# Side-chain swaps in a nanobody against a monooxygenase-like protein

The site on the antibiotic biosynthesis monooxygenase-like protein from Sphingomonadales posed a mixed chemical problem: aromatic and aliphatic side chains lay among charged ones, across helices, a loop and strands. A binder had to cover nonpolar surface while accommodating the neighbouring charges.

Target sequence: MSYTVFATIPVKKEHMDAACNAVAAIVPATRGEEGCIAFEPRRAADGSSTIMIFEEWADRDAFDFHHAQDYTKDVFAKYENWLQSAPELVEVKALEG

Starting nanobody (VHH) sequence: QWQLVESGGGLVQAGGSLRLSCTASGFFSGALLVAWYRQTAGNEREWVAFILRSDFKGYAKSVKGRFTISRDNAKNTVYLQMNSLKPEDTAVYYCATYLADEDNGVTKPYWGQGTPVTVSS

Structure prediction before any mutation:
């Protein structure tokens, strides 16, 4: 069964554009990972400085593999200076799945 | 119900060290991310450090190089090792995570009650 995560990343307002650019830059590489079923970052539509990501992975090992990649670590390293609070990662289940 | 319990806080001289523990009543290894926050009177909680289930670790700028987050799955515990403590580190420290509620399967945030840390000059 796939492993589905909804991530919420609160970012300091003055760093929101840079944070969006950083995660957008890793989308092609992330989607190219064998275990990545979906990686869909979005920004909140209400004007808040929050990045939201819908992620689907083949299993928990695929999730861990993604977070071990240098391009992912580079994003998190930038985010250490830009985060308003720790990311919120919530496992979710498909309805009807 | 899930409970998170922080321990290890106390009074310490500037330059000293403390190790905080966050222990869950349930299975902590299922948590995708565990975070430490701190709060001073009259201020909002600020994030301090987080650890992913992949063992990736992130630190706030104010603590990077001085604090280390780690996890011991066998003990169902996440630690915050705080070295080179400064008076500015005085706060109540909280751990937090998202866990599935065993009663209805809804994933929701869980916070501990907090452990006070005082760093005297």
């Amino acid at each position: 069964m796939s492993y589905t995560v909804f991530a919420t990343i609160p970012v300091k307002k003055e760093h929101m554009d840079a944070a969006c650019n950083a995660v957008a830059a890793i989308v092609p590489a992330t989607r190219g990972e064998e275990g990545c079923i979906a990686f869909e970052p979005r920004r909140a539509a209400d004007g808040s400085s929050t990045i939201m990501i819908f992620e689907e992975w083949a299993d928990r090992d695929a999730f861990d593999f993604h977070h071990a990649q240098d391009y992912t670590k580079d994003v998190f390293a930038k985010y250490e200076n830009w985060l308003q609070s720790a990311p919120e990662l919530v496992e979710v289940k498909a309805l009807e799945g | 119900q899930w409970q998170l319990v922080e321990s290890g806080g106390g009074l310490v001289q500037a330059g000293g060290s403390l190790r905080l523990s966050c222990t869950a009543s349930g299975f902590f290894s299922g948590a995708l991310l565990v975070a430490w926050y701190r709060q001073t009177a009259g201020n909002e909680r600020e994030w301090v450090a987080f650890i992913l289930r992949s063992d990736f670790k992130g630190y706030a700028k104010s603590v990077k190089g001085r604090f280390t987050i780690s996890r011991d799955n066998a003990k169902n515990t996440v630690y915050l090792q705080m070295n080179s403590l400064k008076p500015e580190d005085t706060a109540v420290y909280y751990c937090a995570t998202y866990l599935a509620d065993e009663d209805n399967g809804v994933t929701k945030p869980y916070w501990g009650q907090g452990t006070p840390v005082t760093v005297s000059s």

All structures and binding outcomes were computed, not measured. Residues were numbered sequentially along each chain, not by an antibody scheme. Each design was made from the running best and compared with it.

## 1. R53S+G58I

R53S+G58I had a predicted consequence for complex formation: a loss. In CDR2, Arg53 had lain against target Arg60 and Phe63 and formed a salt bridge with target Asp64, whereas serine offered only a hydrogen bond to that aspartate. Binder Ile58 reached target Phe76, but two hydrogen bonds involving backbone disappeared elsewhere. The starting design remained the running best.

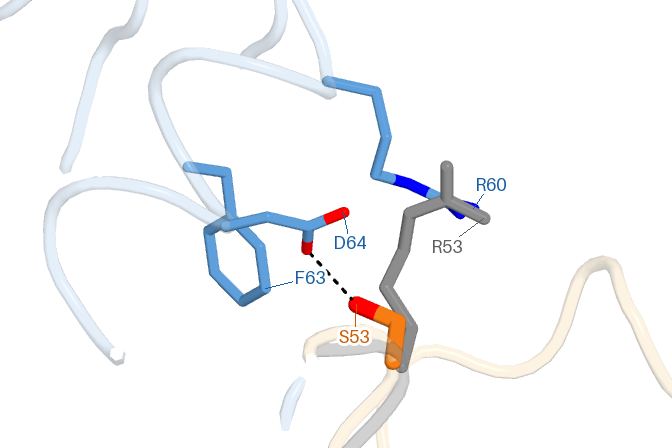
R53S, with the old side chain gray, the new one orange, and target Arg60, Phe63 and Asp64 blue. Dashes in these pictures mark polar contacts in a single prediction; only those that persist from model to model count as bonds in the text.

## 2. L52I+T107I

With L52I+T107I, binding was expected to improve. In CDR2, Ile52 kept target Phe76 and exchanged target His67 for Phe63 and Leu89. In CDR3, Ile107 stayed on target Val90 but gave up threonine's hydrogen bond to the backbone of target Glu91. Better nonpolar packing plausibly outweighed that bond, and both swaps were carried forward.

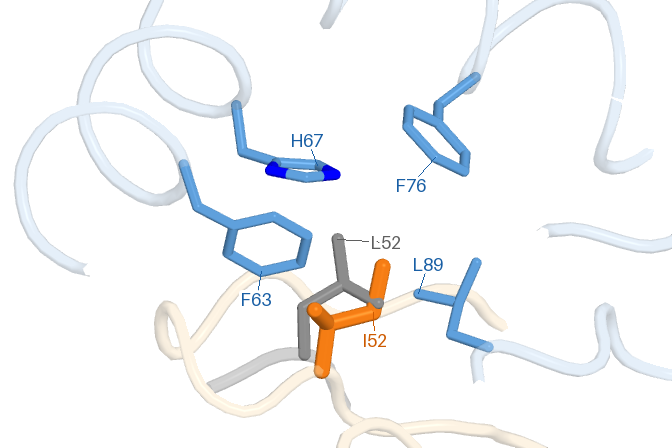
L52I with target Phe63, His67, Phe76 and Leu89.

## 3. L33F+R53Y

What L33F+R53Y did to modelled binding was weaken it greatly. The nanobody could not be placed reliably. CDR1 Leu33 had rested on target Pro87 and Leu89, where a ring may have fitted poorly, and tyrosine could not reproduce the salt bridge of binder Arg53.

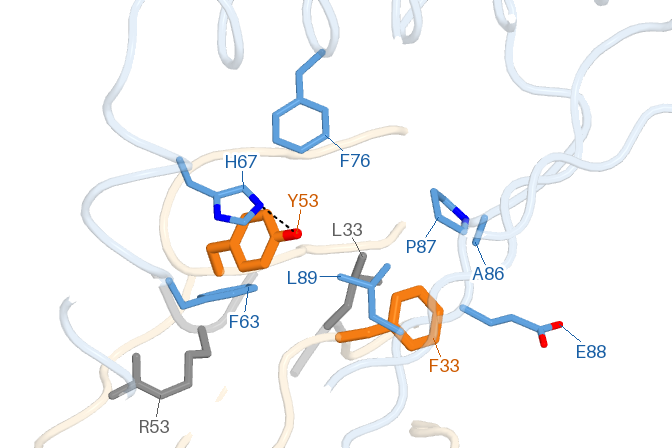
L33F+R53Y with target Phe63, Pro87 and Leu89.

## 4. L32H+I107Y

L32H+I107Y counted as a loser for predicted binding. In CDR1, His32 formed hydrogen bonds to target Tyr3 and Glu91 but lost leucine's contacts with target Val5 and Val90. Binder Tyr107 simply stayed on target Val90. The polar bonds apparently did not repay the lost packing.

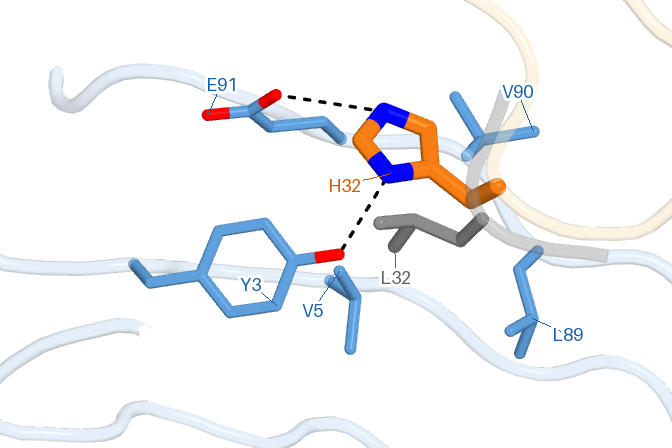
L32H with target Tyr3, Val5, Leu89, Val90 and Glu91.

## 5. I52R+I107L

For I52R+I107L, the computed consequence was a large loss, with no dependable bound structure. Binder Ile52 had sat among target Phe63, Phe76 and Leu89. Burying a charge there was probably costly, although the swap at position 107 may have contributed.

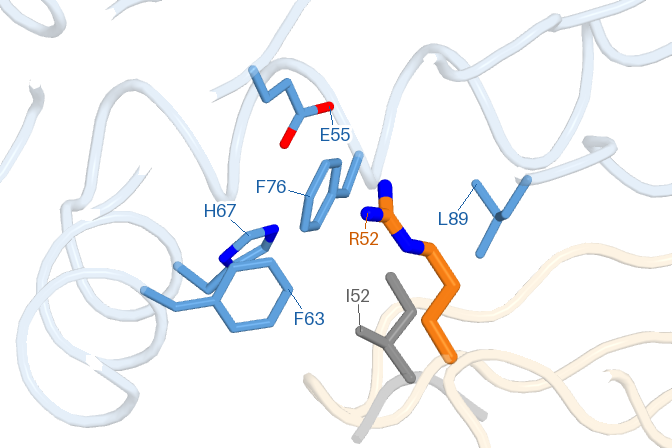
I52R with target Glu55, Phe63, His67, Phe76 and Leu89.

## 6. L32K+F56Y

With L32K+F56Y, binding was predicted to be severely compromised, and the geometry became uncertain. Lysine may have been ill suited to the largely nonpolar strand surface beneath binder Leu32. The effect of adding a hydroxyl to CDR2 Phe56, previously against target Lys73 and Phe76, could not be separated out.

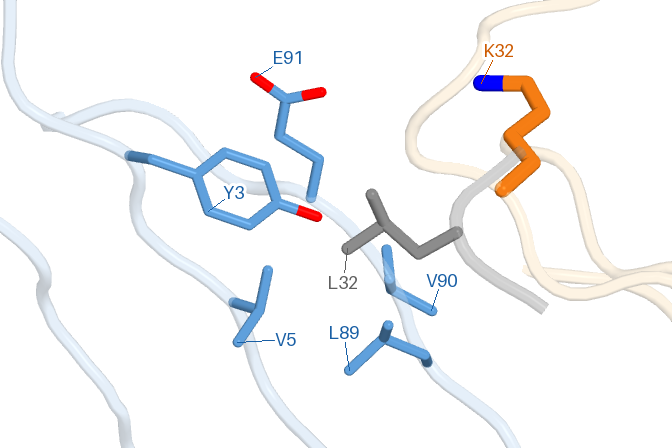
L32K with target Tyr3, Val5, Leu89, Val90 and Glu91.

## 7. F50R+I107L

F50R+I107L weakened modelled binding sharply and left no trustworthy arrangement of the chains. CDR2 Phe50 had covered target Phe76, Ala86 and Pro87, none of which offered arginine a countercharge. That was a likely cause, but I107L, shared with design 5, was never tested alone.

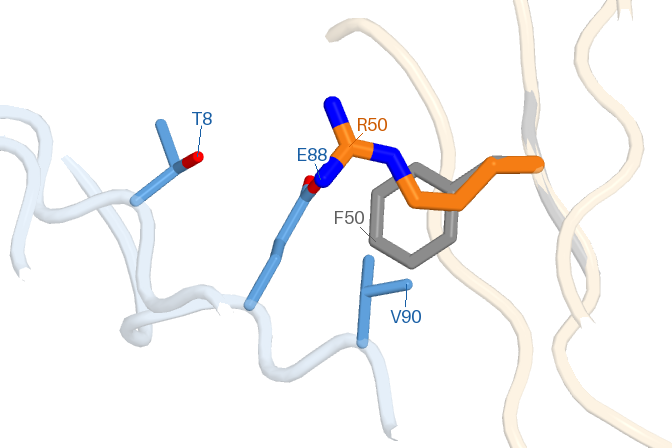
F50R with target Thr8, Glu88 and Val90, the old binder laid onto the new pose.

## 8. L32W+I107E

L32W+I107E was a heavy loser for predicted binding, and the nanobody's placement was unresolved. Tryptophan may have been too bulky for binder position 32, while glutamate introduced a charge where isoleucine had met target Val90.

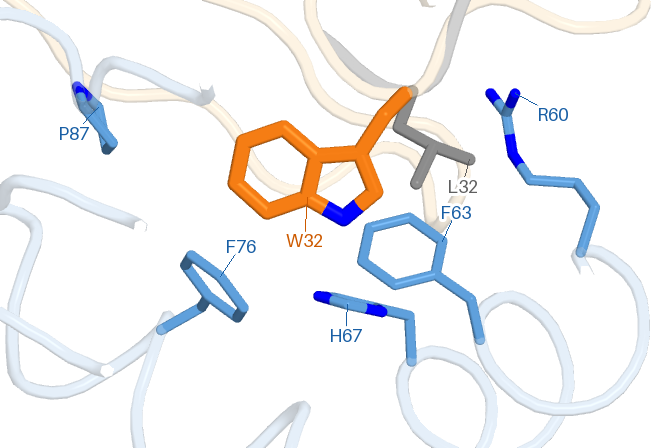
L32W with target Arg60, Phe63, His67, Phe76 and Pro87, the old binder laid onto the new pose.

## 9. F50V+A100F

The expected consequence of F50V+A100F for complex formation was a large loss. Valine probably could not span the patch under binder Phe50, and CDR3 Ala100, which had only grazed target Val90, may have had no room to grow. No reliable structure emerged to distinguish these explanations.

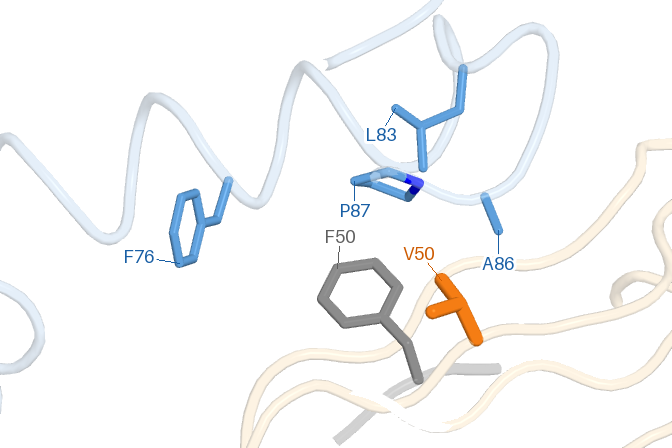
F50V with target Phe76, Leu83, Ala86 and Pro87.

## 10. F56W+Y98N

With F56W+Y98N, computed binding was badly compromised. Binder Trp56 kept target Phe76 but shifted from target Lys73 to Pro87, and CDR3 Asn98 scarcely reached target Glu88, on which tyrosine had rested. Framework Tyr37 also lost its packing and hydrogen bond with target Ala86, and binder Ile52 left target Phe63, suggesting a wider disturbance.

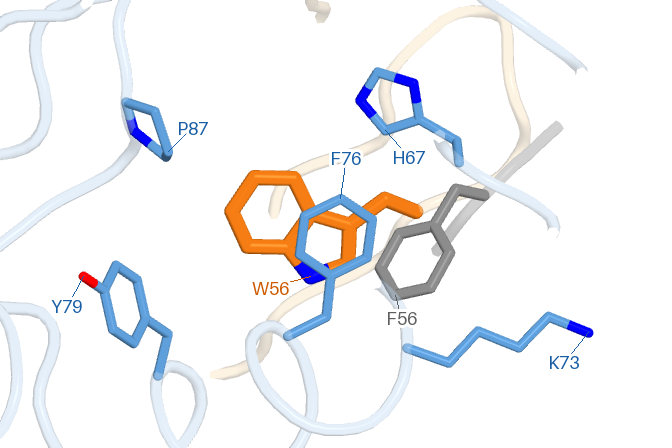
F56W with target His67, Lys73, Phe76, Tyr79 and Pro87.

## 11. G58L+Y59F

What G58L+Y59F did to predicted binding was strengthen it. In CDR2, Leu58 lay against target Phe76 and Glu80, where glycine had made almost no contact. The added packing seemingly outweighed the loss of a hydrogen bond from the backbone of binder residue 59 to target Glu80. Isoleucine at position 58 had also reached the target in design 1, where R53S may have masked a benefit. Both new swaps joined the running best.

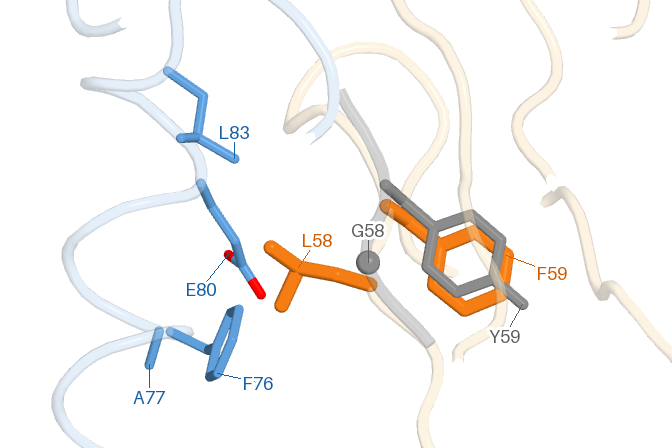
G58L+Y59F with target Phe76, Ala77, Glu80 and Leu83.

## 12. L33W+Y98E

L33W+Y98E ranked as a loser for modelled binding, by a wide margin. Binder Tyr98 had hydrogen-bonded to target Glu88, whereas glutamate put like charges side by side. Binder Trp33 gained a hydrogen bond to the backbone of target Leu89 but left target Pro87, and binder Tyr37, Trp47 and Phe50 all lost interactions. Repulsion and crowding were both plausible causes.

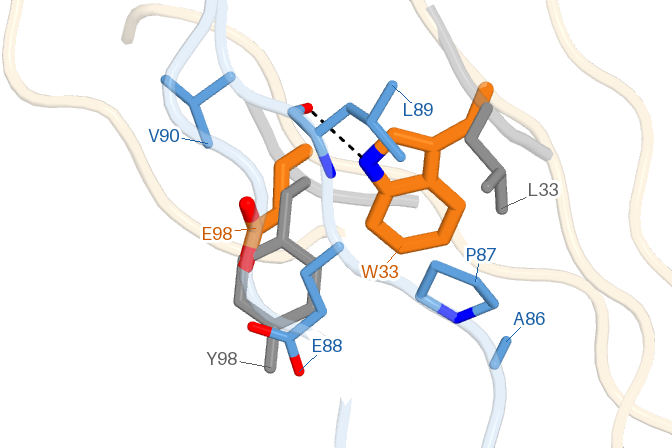
L33W+Y98E with target Pro87, Glu88 and Leu89.

## 13. I52L+F56L

For I52L+F56L, the predicted result was a large loss, without a credible bound structure. Leu52 had been compatible with the starting binder's interface, so suspicion fell on removing the ring of binder Phe56 from target Lys73 and Phe76, or on the combination.

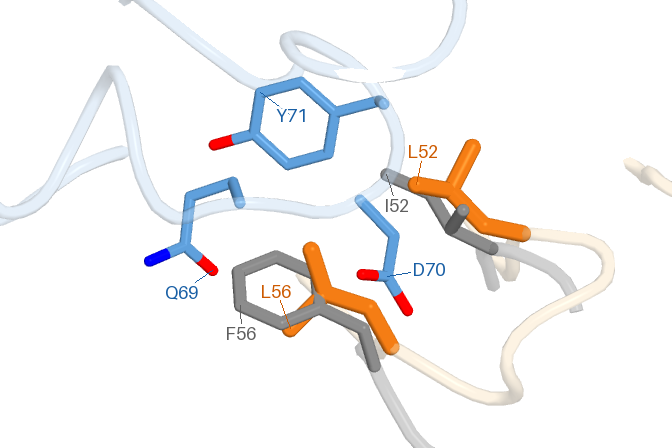
I52L+F56L with target Gln69, Asp70 and Tyr71, the old binder laid onto the new pose.

## 14. F50W+F59Y

With F50W+F59Y, binding was expected to suffer greatly, and the complex was poorly defined. Earlier binders had accommodated Tyr59, so the likelier problem was fitting tryptophan where phenylalanine had met target Phe76, Leu83, Ala86 and Pro87.

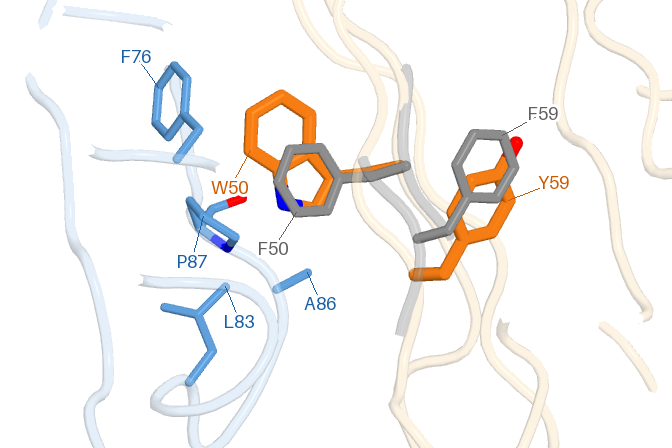
F50W+F59Y with target Phe76, Leu83, Ala86 and Pro87.

## 15. L32V+S54N

L32V+S54N strengthened computed binding. Binder Val32 kept target Phe63, Leu89 and Val90, released Tyr3 and Val5, and picked up Glu91, while binder Arg53 took up contact with target Tyr3. CDR2 position 54 made no consistent contact before or after, so repacking around valine was the more visible explanation, though an unproven one. Both swaps were kept.

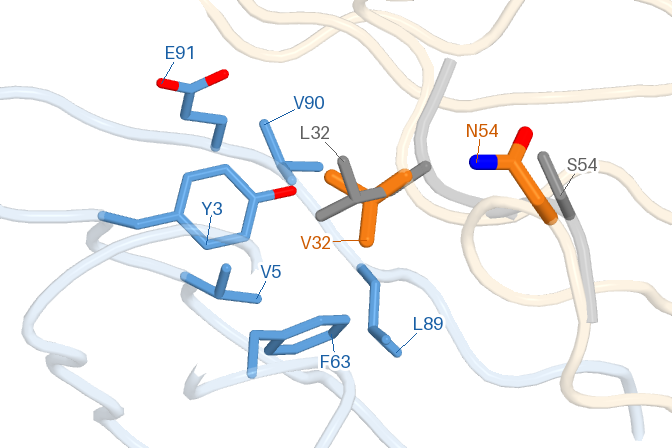
L32V+S54N with target Tyr3, Val5, Phe63, Leu89, Val90 and Glu91.

## 16. F56M+I107V

F56M+I107V was about neutral for predicted binding. Binder Met56 preserved contact with target His67 and Phe76, as binder Val107 did with target Val90. Elsewhere, the backbone of binder Phe59 gained a hydrogen bond to target Glu80, while binder Phe50 left target Phe76. The running best was unchanged.

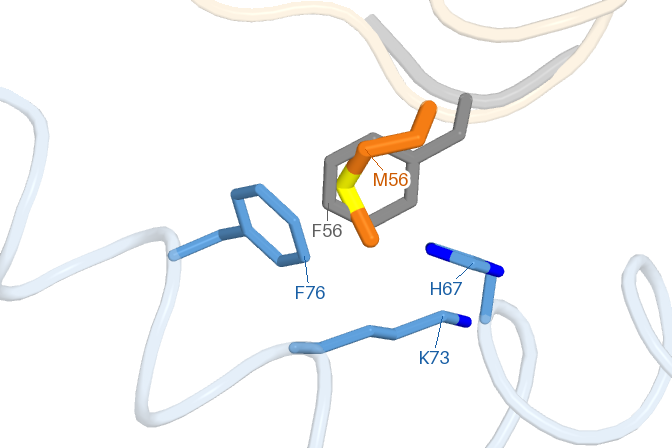
F56M with target His67, Lys73 and Phe76.

## The final design and the target's preferences

Design 15 was the best overall, carrying L32V+L52I+S54N+G58L+Y59F+T107I. Its predicted binding was far better than the starting design's, and its interface was modelled with confidence.

Final sequence: QWQLVESGGGLVQAGGSLRLSCTASGFFSGAVLVAWYRQTAGNEREWVAFIIRNDFKLFAKSVKGRFTISRDNAKNTVYLQMNSLKPEDTAVYYCATYLADEDNGVIKPYWGQGTPVTVSS

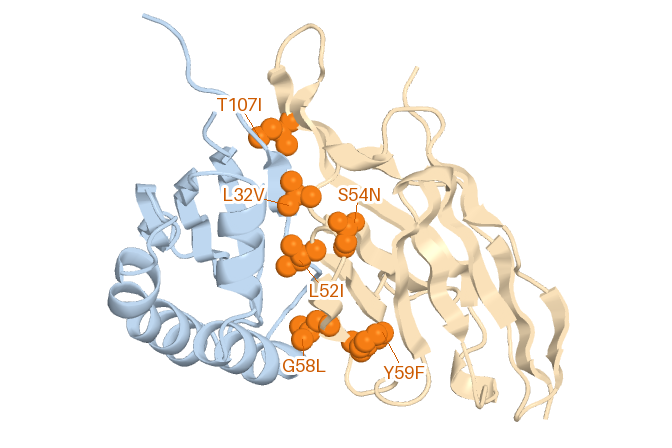
The whole final complex, with the target pale blue, the binder pale orange and side chains differing from the start as orange spheres.

Because swaps came in pairs, preferences at single positions remained inferences. The predictions favored a closely fitted nonpolar core, with binder Phe50, Ile52, Phe56 and Leu58 around target Phe76, and methionine tolerated at position 56. Along target Pro87 to Glu91, they favored modest aliphatic side chains on the binder: Val32, Leu33, and isoleucine or valine at 107.

Around that core, the favored design kept salt bridges from binder Arg53 to target Asp64 and from binder Lys64 to target Glu80, plus a hydrogen bond from binder Tyr98 to target Glu88. Framework Tyr37 and Trp47 covered the target loop, although they, like binder Lys64, were never varied.

The predictions argued against charges at binder positions 32, 50, 52 and 107, larger rings at 32, 33, 50 and 56, shrinking Phe50 to valine or Phe56 to leucine, and replacing Arg53 or Tyr98.